# Substitutions in a nanobody against a DUF5133 domain-containing protein

The starting design was a 120-residue nanobody modelled against a helical surface of a DUF5133 domain-containing protein. Every structure and binding outcome described here was computed, and none was measured.

Target sequence: MIIPAEKELRSVLARFAQARIEHDVCPTGLTSRTLEDTTYTLCVMTGARTAEEALRTADALLEQYADRTSVSREDEALAA

Starting design: EVQLLESGGGEVQPGGSLRLSCAASGFEISEDIMSWYRQAPGKQREWVSEILFRRSTNYAESVKGRFTISRDNAKNTLYLQMSSLRAEDTAVYYCAKFSVAMPFGGGYHWGQGTLVTVKP

The two are predicted to dock like this:
């Protein structure tokens, strides 16, 4: 399986964070659906079955990106 | 009995720095996602930064390179180091705990907020 691009993973995490606050402030059917949609996207991207698993996997992936020098990012570019 | 107490806000000149603190009790900050949010007058509450379970961090594009989220697990305290502050950073800053055991009570616990004012 291709490791997700760091930029893409960070973007989905940011959208999930924003969807969480929008639902918390205004809990409507629309904001609930947006939260569910971003949760699902994160799960698919990380290969997880739950939001918790997805977030733990994302944590590990982000650590992996930061753990090596910028040279390691050539694999990410080739996988695109 | 989850409590979050923010401190460190104040007035600062453009280009200045502040360090916000959030003392947590009733849970261990390493077991949940910890985040900073902010709300400027008349605007929606906006995500700023978060730190995931062990150590991974993420930032909103508007603060990337200027703000650093960190935590001290021994003190159970979350930090936001803000540098190169701009007038657009003026807001009430909130510490937040996001429980992955949601949706019990909406998934968040919030602090009361701390005001940061960057003078124009």
């Amino acid at each position: 399986m291709i490791i997700p691009a760091e930029k893409e993973l960070r973007s989905v995490l940011a959208r999930f964070a924003q969807a969480r606050i929008e639902h918390d402030v205004c809990p409507t059917g629309l904001t609930s659906r947006t939260l569910e949609d971003t949760t699902y996207t994160l799960c698919v991207m990380t290969g997880a079955r739950t939001a918790e698993e997805a977030l733990r996997t994302a944590d590990a992936l982000l650590e992996q990106y930061a753990d090596r020098t910028s040279v390691s990012r050539e694999d990410e570019a080739l996988a695109a | 009995e989850v409590q979050l107490l923010e401190s460190g806000g104040g007035e600062v000149q453009p280009g200045g720095s502040l360090r916000l603190s959030c003392a947590a009790s009733g849970f261990e900050i390493s077991e949940d996602i910890m985040s900073w949010y902010r709300q400027a007058p008349g605007k929606q509450r906006e995500w700023v930064s978060e730190i995931l379970f062990r150590r991974s961090t993420n930032y909103a594009e508007s603060v990337k390179g200027r703000f650093t989220i960190s935590r001290d697990n021994a003190k159970n305290t979350l930090y936001l180091q803000m540098s190169s502050l701009r007038a657009e950073d003026t807001a009430v800053y909130y510490c937040a705990k996001f429980s992955v055991a949601m949706p019990f009570g909406g998934g968040y616990h919030w602090g009361q907020g701390t005001l940061v004012t960057v003078k124009p």

Residues are numbered sequentially along each chain, without an antibody numbering scheme.

The nanobody used both its framework and its binding loops, CDR1 to CDR3. Framework residues Y37, R45, W47 and W110 lay against target A14, A17, Q18 and I21. CDR2 gathered around target D59 and reached target R10 and E63. I33 in CDR1 rested on target L55, while F98, V100 and Y108 in CDR3 covered target R20, D24, E52 and L55. Each design was made from the running best, initially this one, and compared with it.

## S56K and G106R

With S56K in CDR2 and G106R in CDR3, the modelled interaction became much weaker. Binder S56 had hydrogen-bonded to the side chain and backbone of target D59 and nestled against L62, whereas G106 had only grazed target D24. No reliable pose emerged. A long lysine probably could not reproduce serine's close fit, although the arginine may also have contributed.

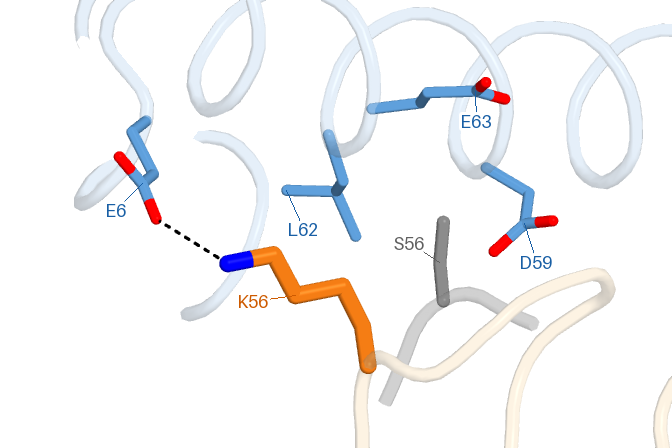
S56K with target D59, L62 and E63, showing the old side chain in gray, the new one in orange and target residues in blue. Only one of the repeated predictions is pictured each time, with dashes for its possible hydrogen bonds; only those that persist from model to model count as bonds in the text.

## F53H and N58E

The CDR2 pair F53H and N58E was predicted to be deleterious. Binder F53 had lain across target L55 and R56, and N58 had hydrogen-bonded to both the backbone and side chain of target R10. Glutamate can pair with arginine, but it lacks asparagine's hydrogen-bond donor, and histidine is more polar than phenylalanine. Either difference could have mattered, as the new pose was uncertain.

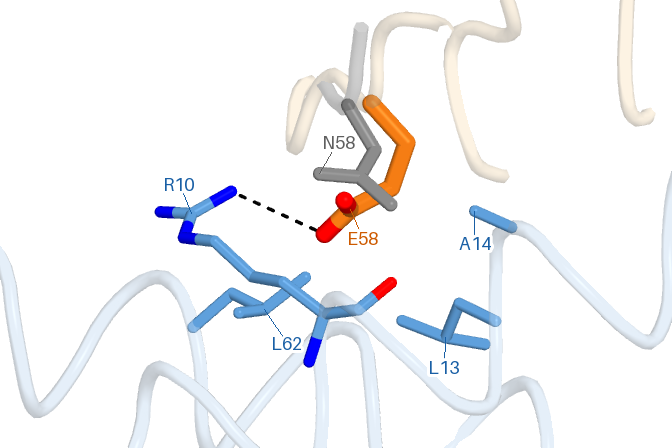
N58E beside target R10, L13, A14 and L62.

## S35V and L52V

Introducing S35V in CDR1 and L52V in CDR2 weakened the modelled interaction. Binder S35 had scarcely reached target R20, while L52 had leaned on target D59. The variant could not be placed confidently. Valine branches close to the backbone, so it may have crowded position 35 or fallen short of leucine's reach at 52.

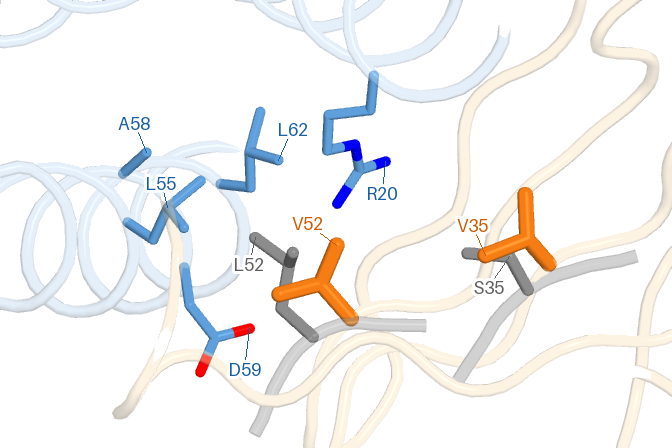
L52V and S35V with target R20, L55 and D59.

## S35Y and F98R

S35Y together with F98R was predicted to be strongly deleterious. Both binder positions faced target R20, with the ring of F98 lying against it. No dependable structure showed the new contacts, but arginine would have brought like charges together, and tyrosine would have needed far more room than serine.

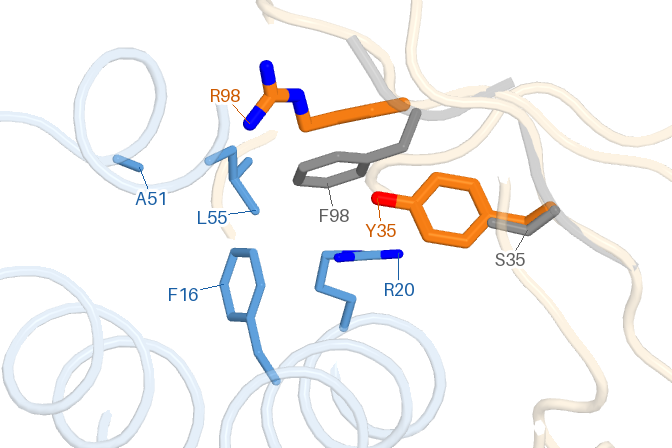
F98R and S35Y, overlaid on the earlier pose, with target F16, R20 and L55.

## I33E and F98D

The acidic substitutions I33E and F98D made the modelled interaction far weaker. They removed the hydrophobic side chains that had met target L55 and R20, and left no trustworthy pose. Aspartate might seem a natural partner for R20, but stripping water from a charged group is costly, and that penalty may have outweighed any attraction.

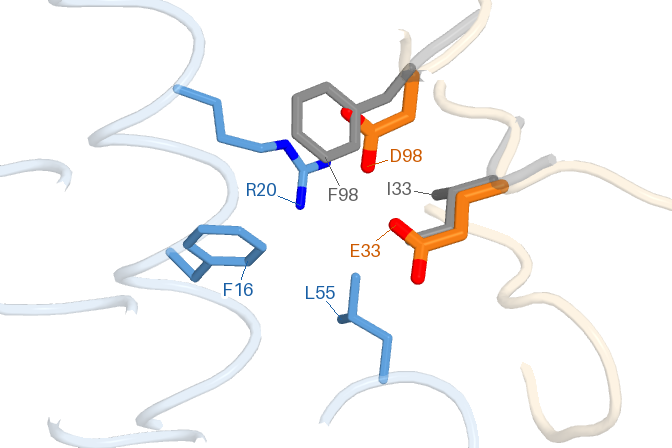
I33E and F98D, placed on the earlier pose, with target F16, R20 and L55.

## L52K and F53N

A large weakening of the modelled interaction followed L52K and F53N. These neighbouring binder residues had presented a nonpolar surface to target L55, R56 and D59. Lysine offered a charge complementary to D59, yet the design found no convincing placement. Losing the hydrophobic surface was a plausible cause.

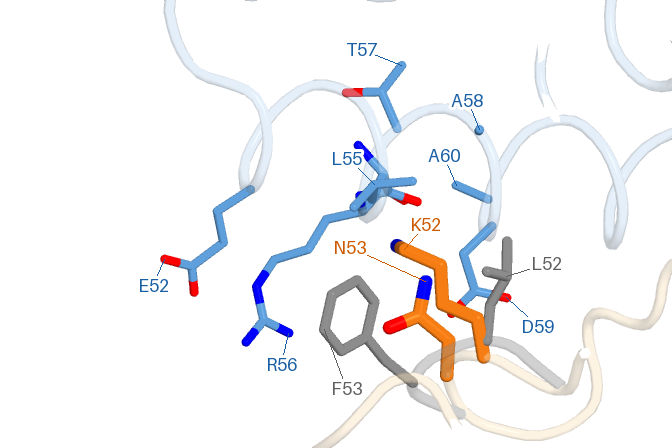
L52K and F53N, superimposed on the earlier pose, with target L55, R56 and D59.

## I33Y and G106Y

With I33Y and G106Y, the modelled interaction grew stronger, and this design became the running best. Binder Y33 kept the contact with target L55, while Y106 rested against target H23, where glycine had merely brushed D24. Backbone hydrogen bonds also appeared from binder R45 to target Q18 and from binder F53 to target D59. The rings probably covered more of the target, although their separate contributions were unresolved.

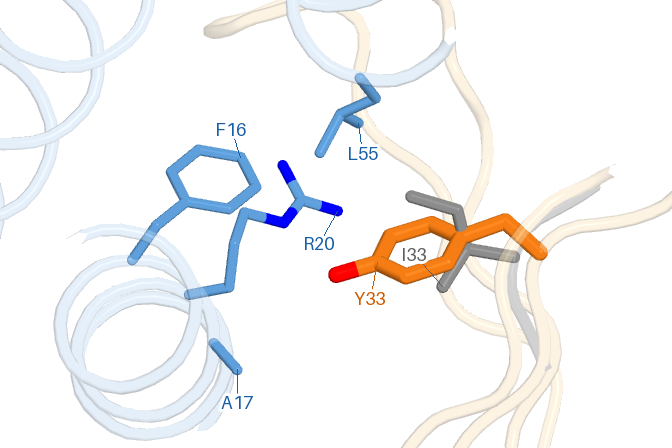
I33Y among target F16, A17, R20 and L55.

## R55G and Y106G

R55G combined with the reversion Y106G was predicted to be neutral, so the running best stood. Binder R55 gave up salt bridges to target E63 and D67, and position 106 lost target H23, while binder R54 gained contact with target D59. Neither removed side chain appeared essential here, perhaps because exposed salt bridges compete with water and Y33 supplied much of the earlier gain.

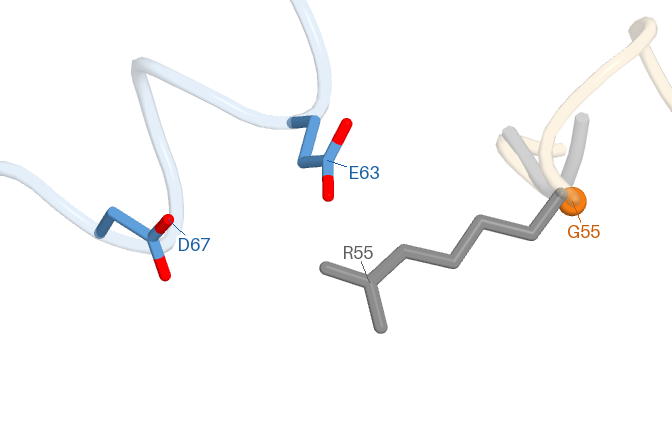
R55G with target E63 and D67.

## S56K and V100G

Pairing S56K with V100G left the modelled interaction much weaker. The design lost the serine that had bonded to target D59 and the valine that had touched target E52, and its pose was unreliable. Both designs containing K56 had now fared badly, which cast suspicion on that lysine without isolating it.

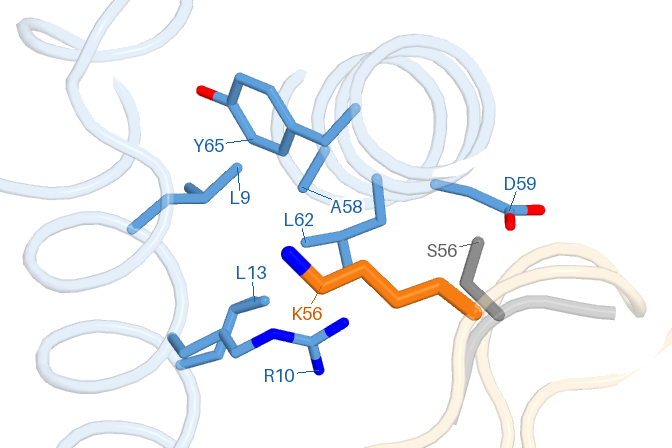
S56K, laid onto the earlier pose, with target R10, L13, D59 and L62.

## F98M and V100F

The CDR3 substitutions F98M and V100F were predicted to be beneficial and were carried forward. Binder F98 had by then contacted target F16 and R20, and methionine kept only R20. The larger F100 reached target L55 as well as E52, and binder Y106 shifted onto target F16, R20 and A51. Flexible methionine may have let the loop settle more closely, offsetting the loss of framework hydrogen bonds to target A17 and Q18.

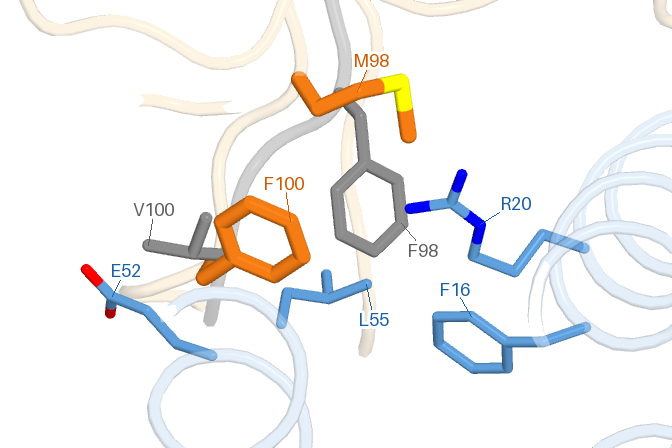
V100F and F98M with target F16, R20, E52 and L55.

## Y106G and Y108T

After Y106G and Y108T, the modelled interaction was essentially unchanged, and the pair was not kept. Ring contacts gave way to hydrogen bonds: binder T108 bonded to target R20 and D24, the G106 backbone to target D24, and the S99 backbone to target R20. The framework bonds to target A17 and Q18 also returned. These polar gains may have balanced the lost aromatic surface.

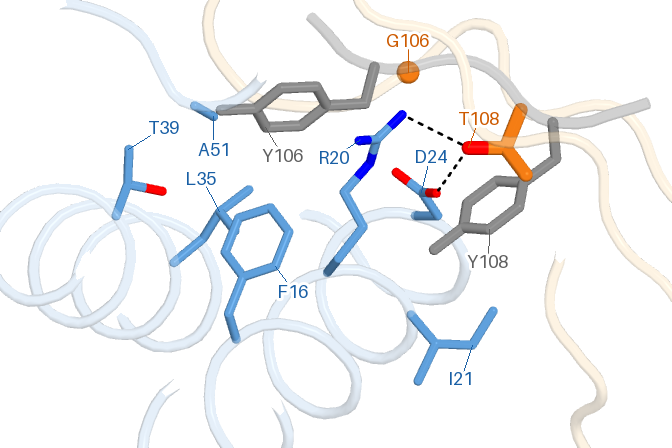
Y106G and Y108T with target F16, R20, D24 and A51.

## F100V and Y108T

Combining the reversion F100V with Y108T strengthened the modelled interaction and gave a new running best. Binder V100 still reached target E52 and L55, so the ring there seemed dispensable. T108 exchanged tyrosine's contact with target D24 for a hydrogen bond to R20, which also bonded to the binder's S99 backbone. Binder Y106 moved off R20, binder F104 gained target F16, and binder Y37 recovered its bond to target A17. Threonine may have helped organize CDR3 around the arginine, this time with Y106 retained.

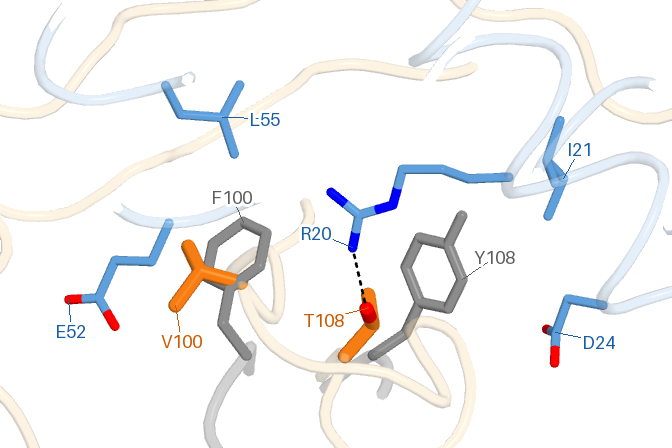
F100V and Y108T with target R20, D24, E52 and L55.

## R55H and M98Y

R55H with M98Y was predicted to be highly deleterious. Binder H55 lost the salt bridges to target E63 and D67, but glycine had been tolerated there, which pointed toward position 98. Y98 touched target F16, R20 and L55, yet binder F104 lost F16 and R20, and binder S99 lost its hydrogen bond. The tyrosine apparently made its contacts at its neighbours' expense.

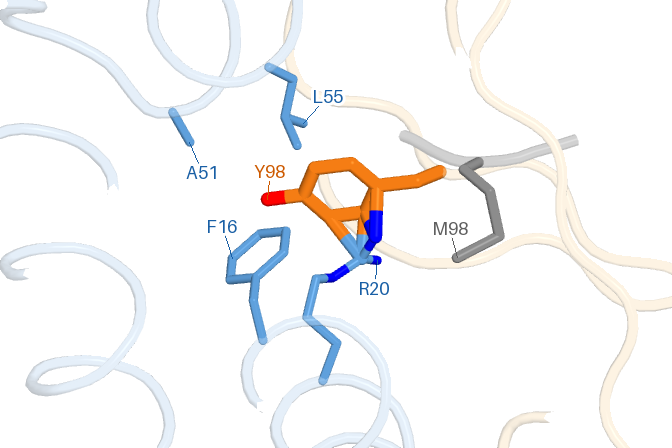
M98Y among target F16, R20, A51 and L55.

## T57Q and T108W

The modelled interaction weakened sharply with T57Q and T108W. Binder Q57 preserved the backbone hydrogen bond to target R10. W108 spread over target R20, I21 and D24 but lacked threonine's bond to R20, and binder F53 lost its backbone bond to target D59. Since tyrosine had been workable at 108, bulk and the missing R20 bond did not fully explain so large a decline.

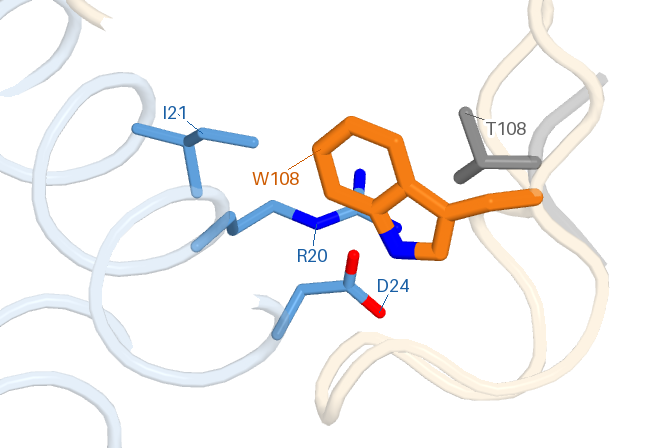
T108W beside target R20, I21 and D24.

## F104T and T108S

F104T and T108S, both in CDR3, were predicted to be deleterious. Binder F104 had occupied a largely nonpolar patch formed by target F16, R20, L35 and A51, whereas threonine reached only H23 and L35. Binder S108 kept a hydroxyl but made no consistent contact. The patch was probably underfilled, and threonine's methyl group may have helped orient the hydroxyl at 108.

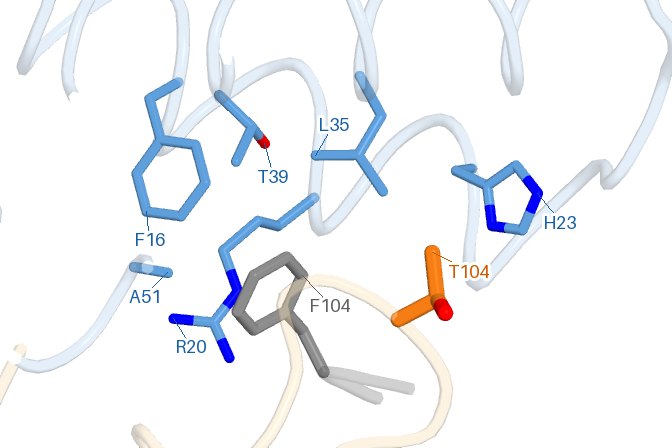
F104T with target F16, R20, H23, L35 and A51.

## F53K and F104Q

Replacing two rings through F53K and F104Q produced a far weaker modelled interaction. Binder F53 had covered target L55 and R56, and F104 the patch around target F16. The new pose was too uncertain to interpret, but polar side chains probably suited both sites poorly, and target R56 may have repelled the lysine.

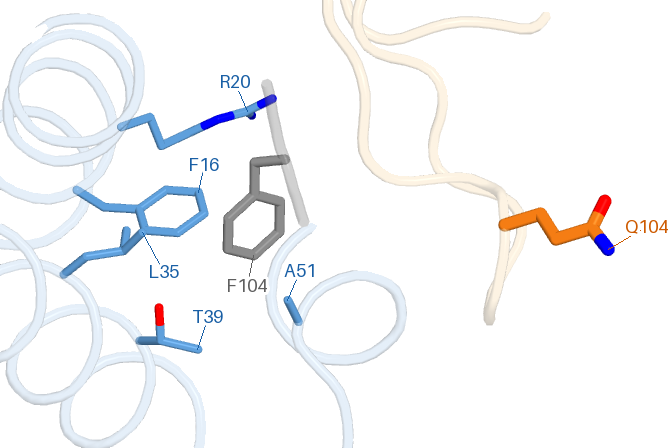
F104Q, overlaid on the earlier pose, with target F16, R20, L35 and A51.

## E50D and N58R

The CDR2 substitutions E50D and N58R were predicted to be severely deleterious. Binder E50, originally paired with target R20, by now only skimmed L13 and A17, and aspartate likewise made little contact. Binder R58 abandoned asparagine's hydrogen bonds to target R10 for the backbone of target L13. Farther away, binder R55 lost target D67, and F104 lost target F16 and R20. Repulsion between the new arginine and R10 may have unsettled the wider interface.

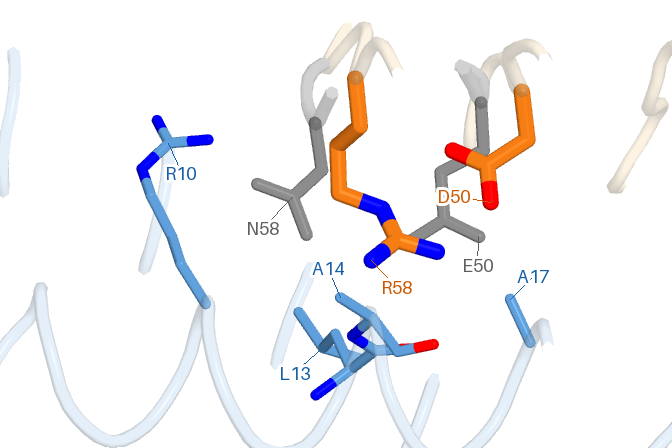
N58R and E50D with target R10, L13, A14 and A17.

## The overall best: I33Y, F98M, G106Y and Y108T

The best design came from the F100V and Y108T step. It differed from the start at four positions, and its modelled interaction was much stronger.

Final design: EVQLLESGGGEVQPGGSLRLSCAASGFEISEDYMSWYRQAPGKQREWVSEILFRRSTNYAESVKGRFTISRDNAKNTLYLQMSSLRAEDTAVYYCAKMSVAMPFGYGTHWGQGTLVTVKP

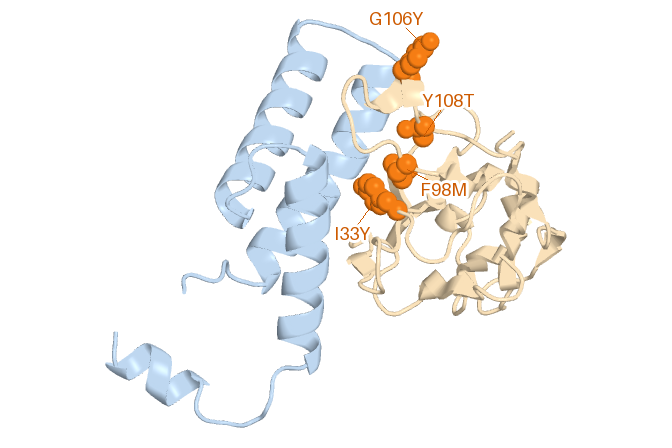
The final complex, with the target pale blue, the binder pale orange and side chains that differ from the start as orange spheres.

## What this target wants from a binder

The predictions favored compact polar residues at binder positions 56, 58 and 108: serine against target D59, asparagine against target R10 and threonine against target R20. They also favored hydrophobic or aromatic cover, with binder Y33, F53 and V100 around target L55, L52 against target D59, flexible M98 beside target R20, and F104 in the target's F16 patch. Framework Y37, R45, W47 and W110 covered the target helix from A14 to I21 but were never varied. Binder R55 and Y106 appeared more negotiable.

The predictions disfavored designs that added charge at binder positions 33, 52, 53, 56, 58 or 98, even beside an opposite charge on the target. They also disfavored polar replacements for F53 and F104, larger residues at 35, tyrosine at 98 and tryptophan at 108. Because substitutions came in pairs, these preferences remain inferences, firmest where several designs agreed.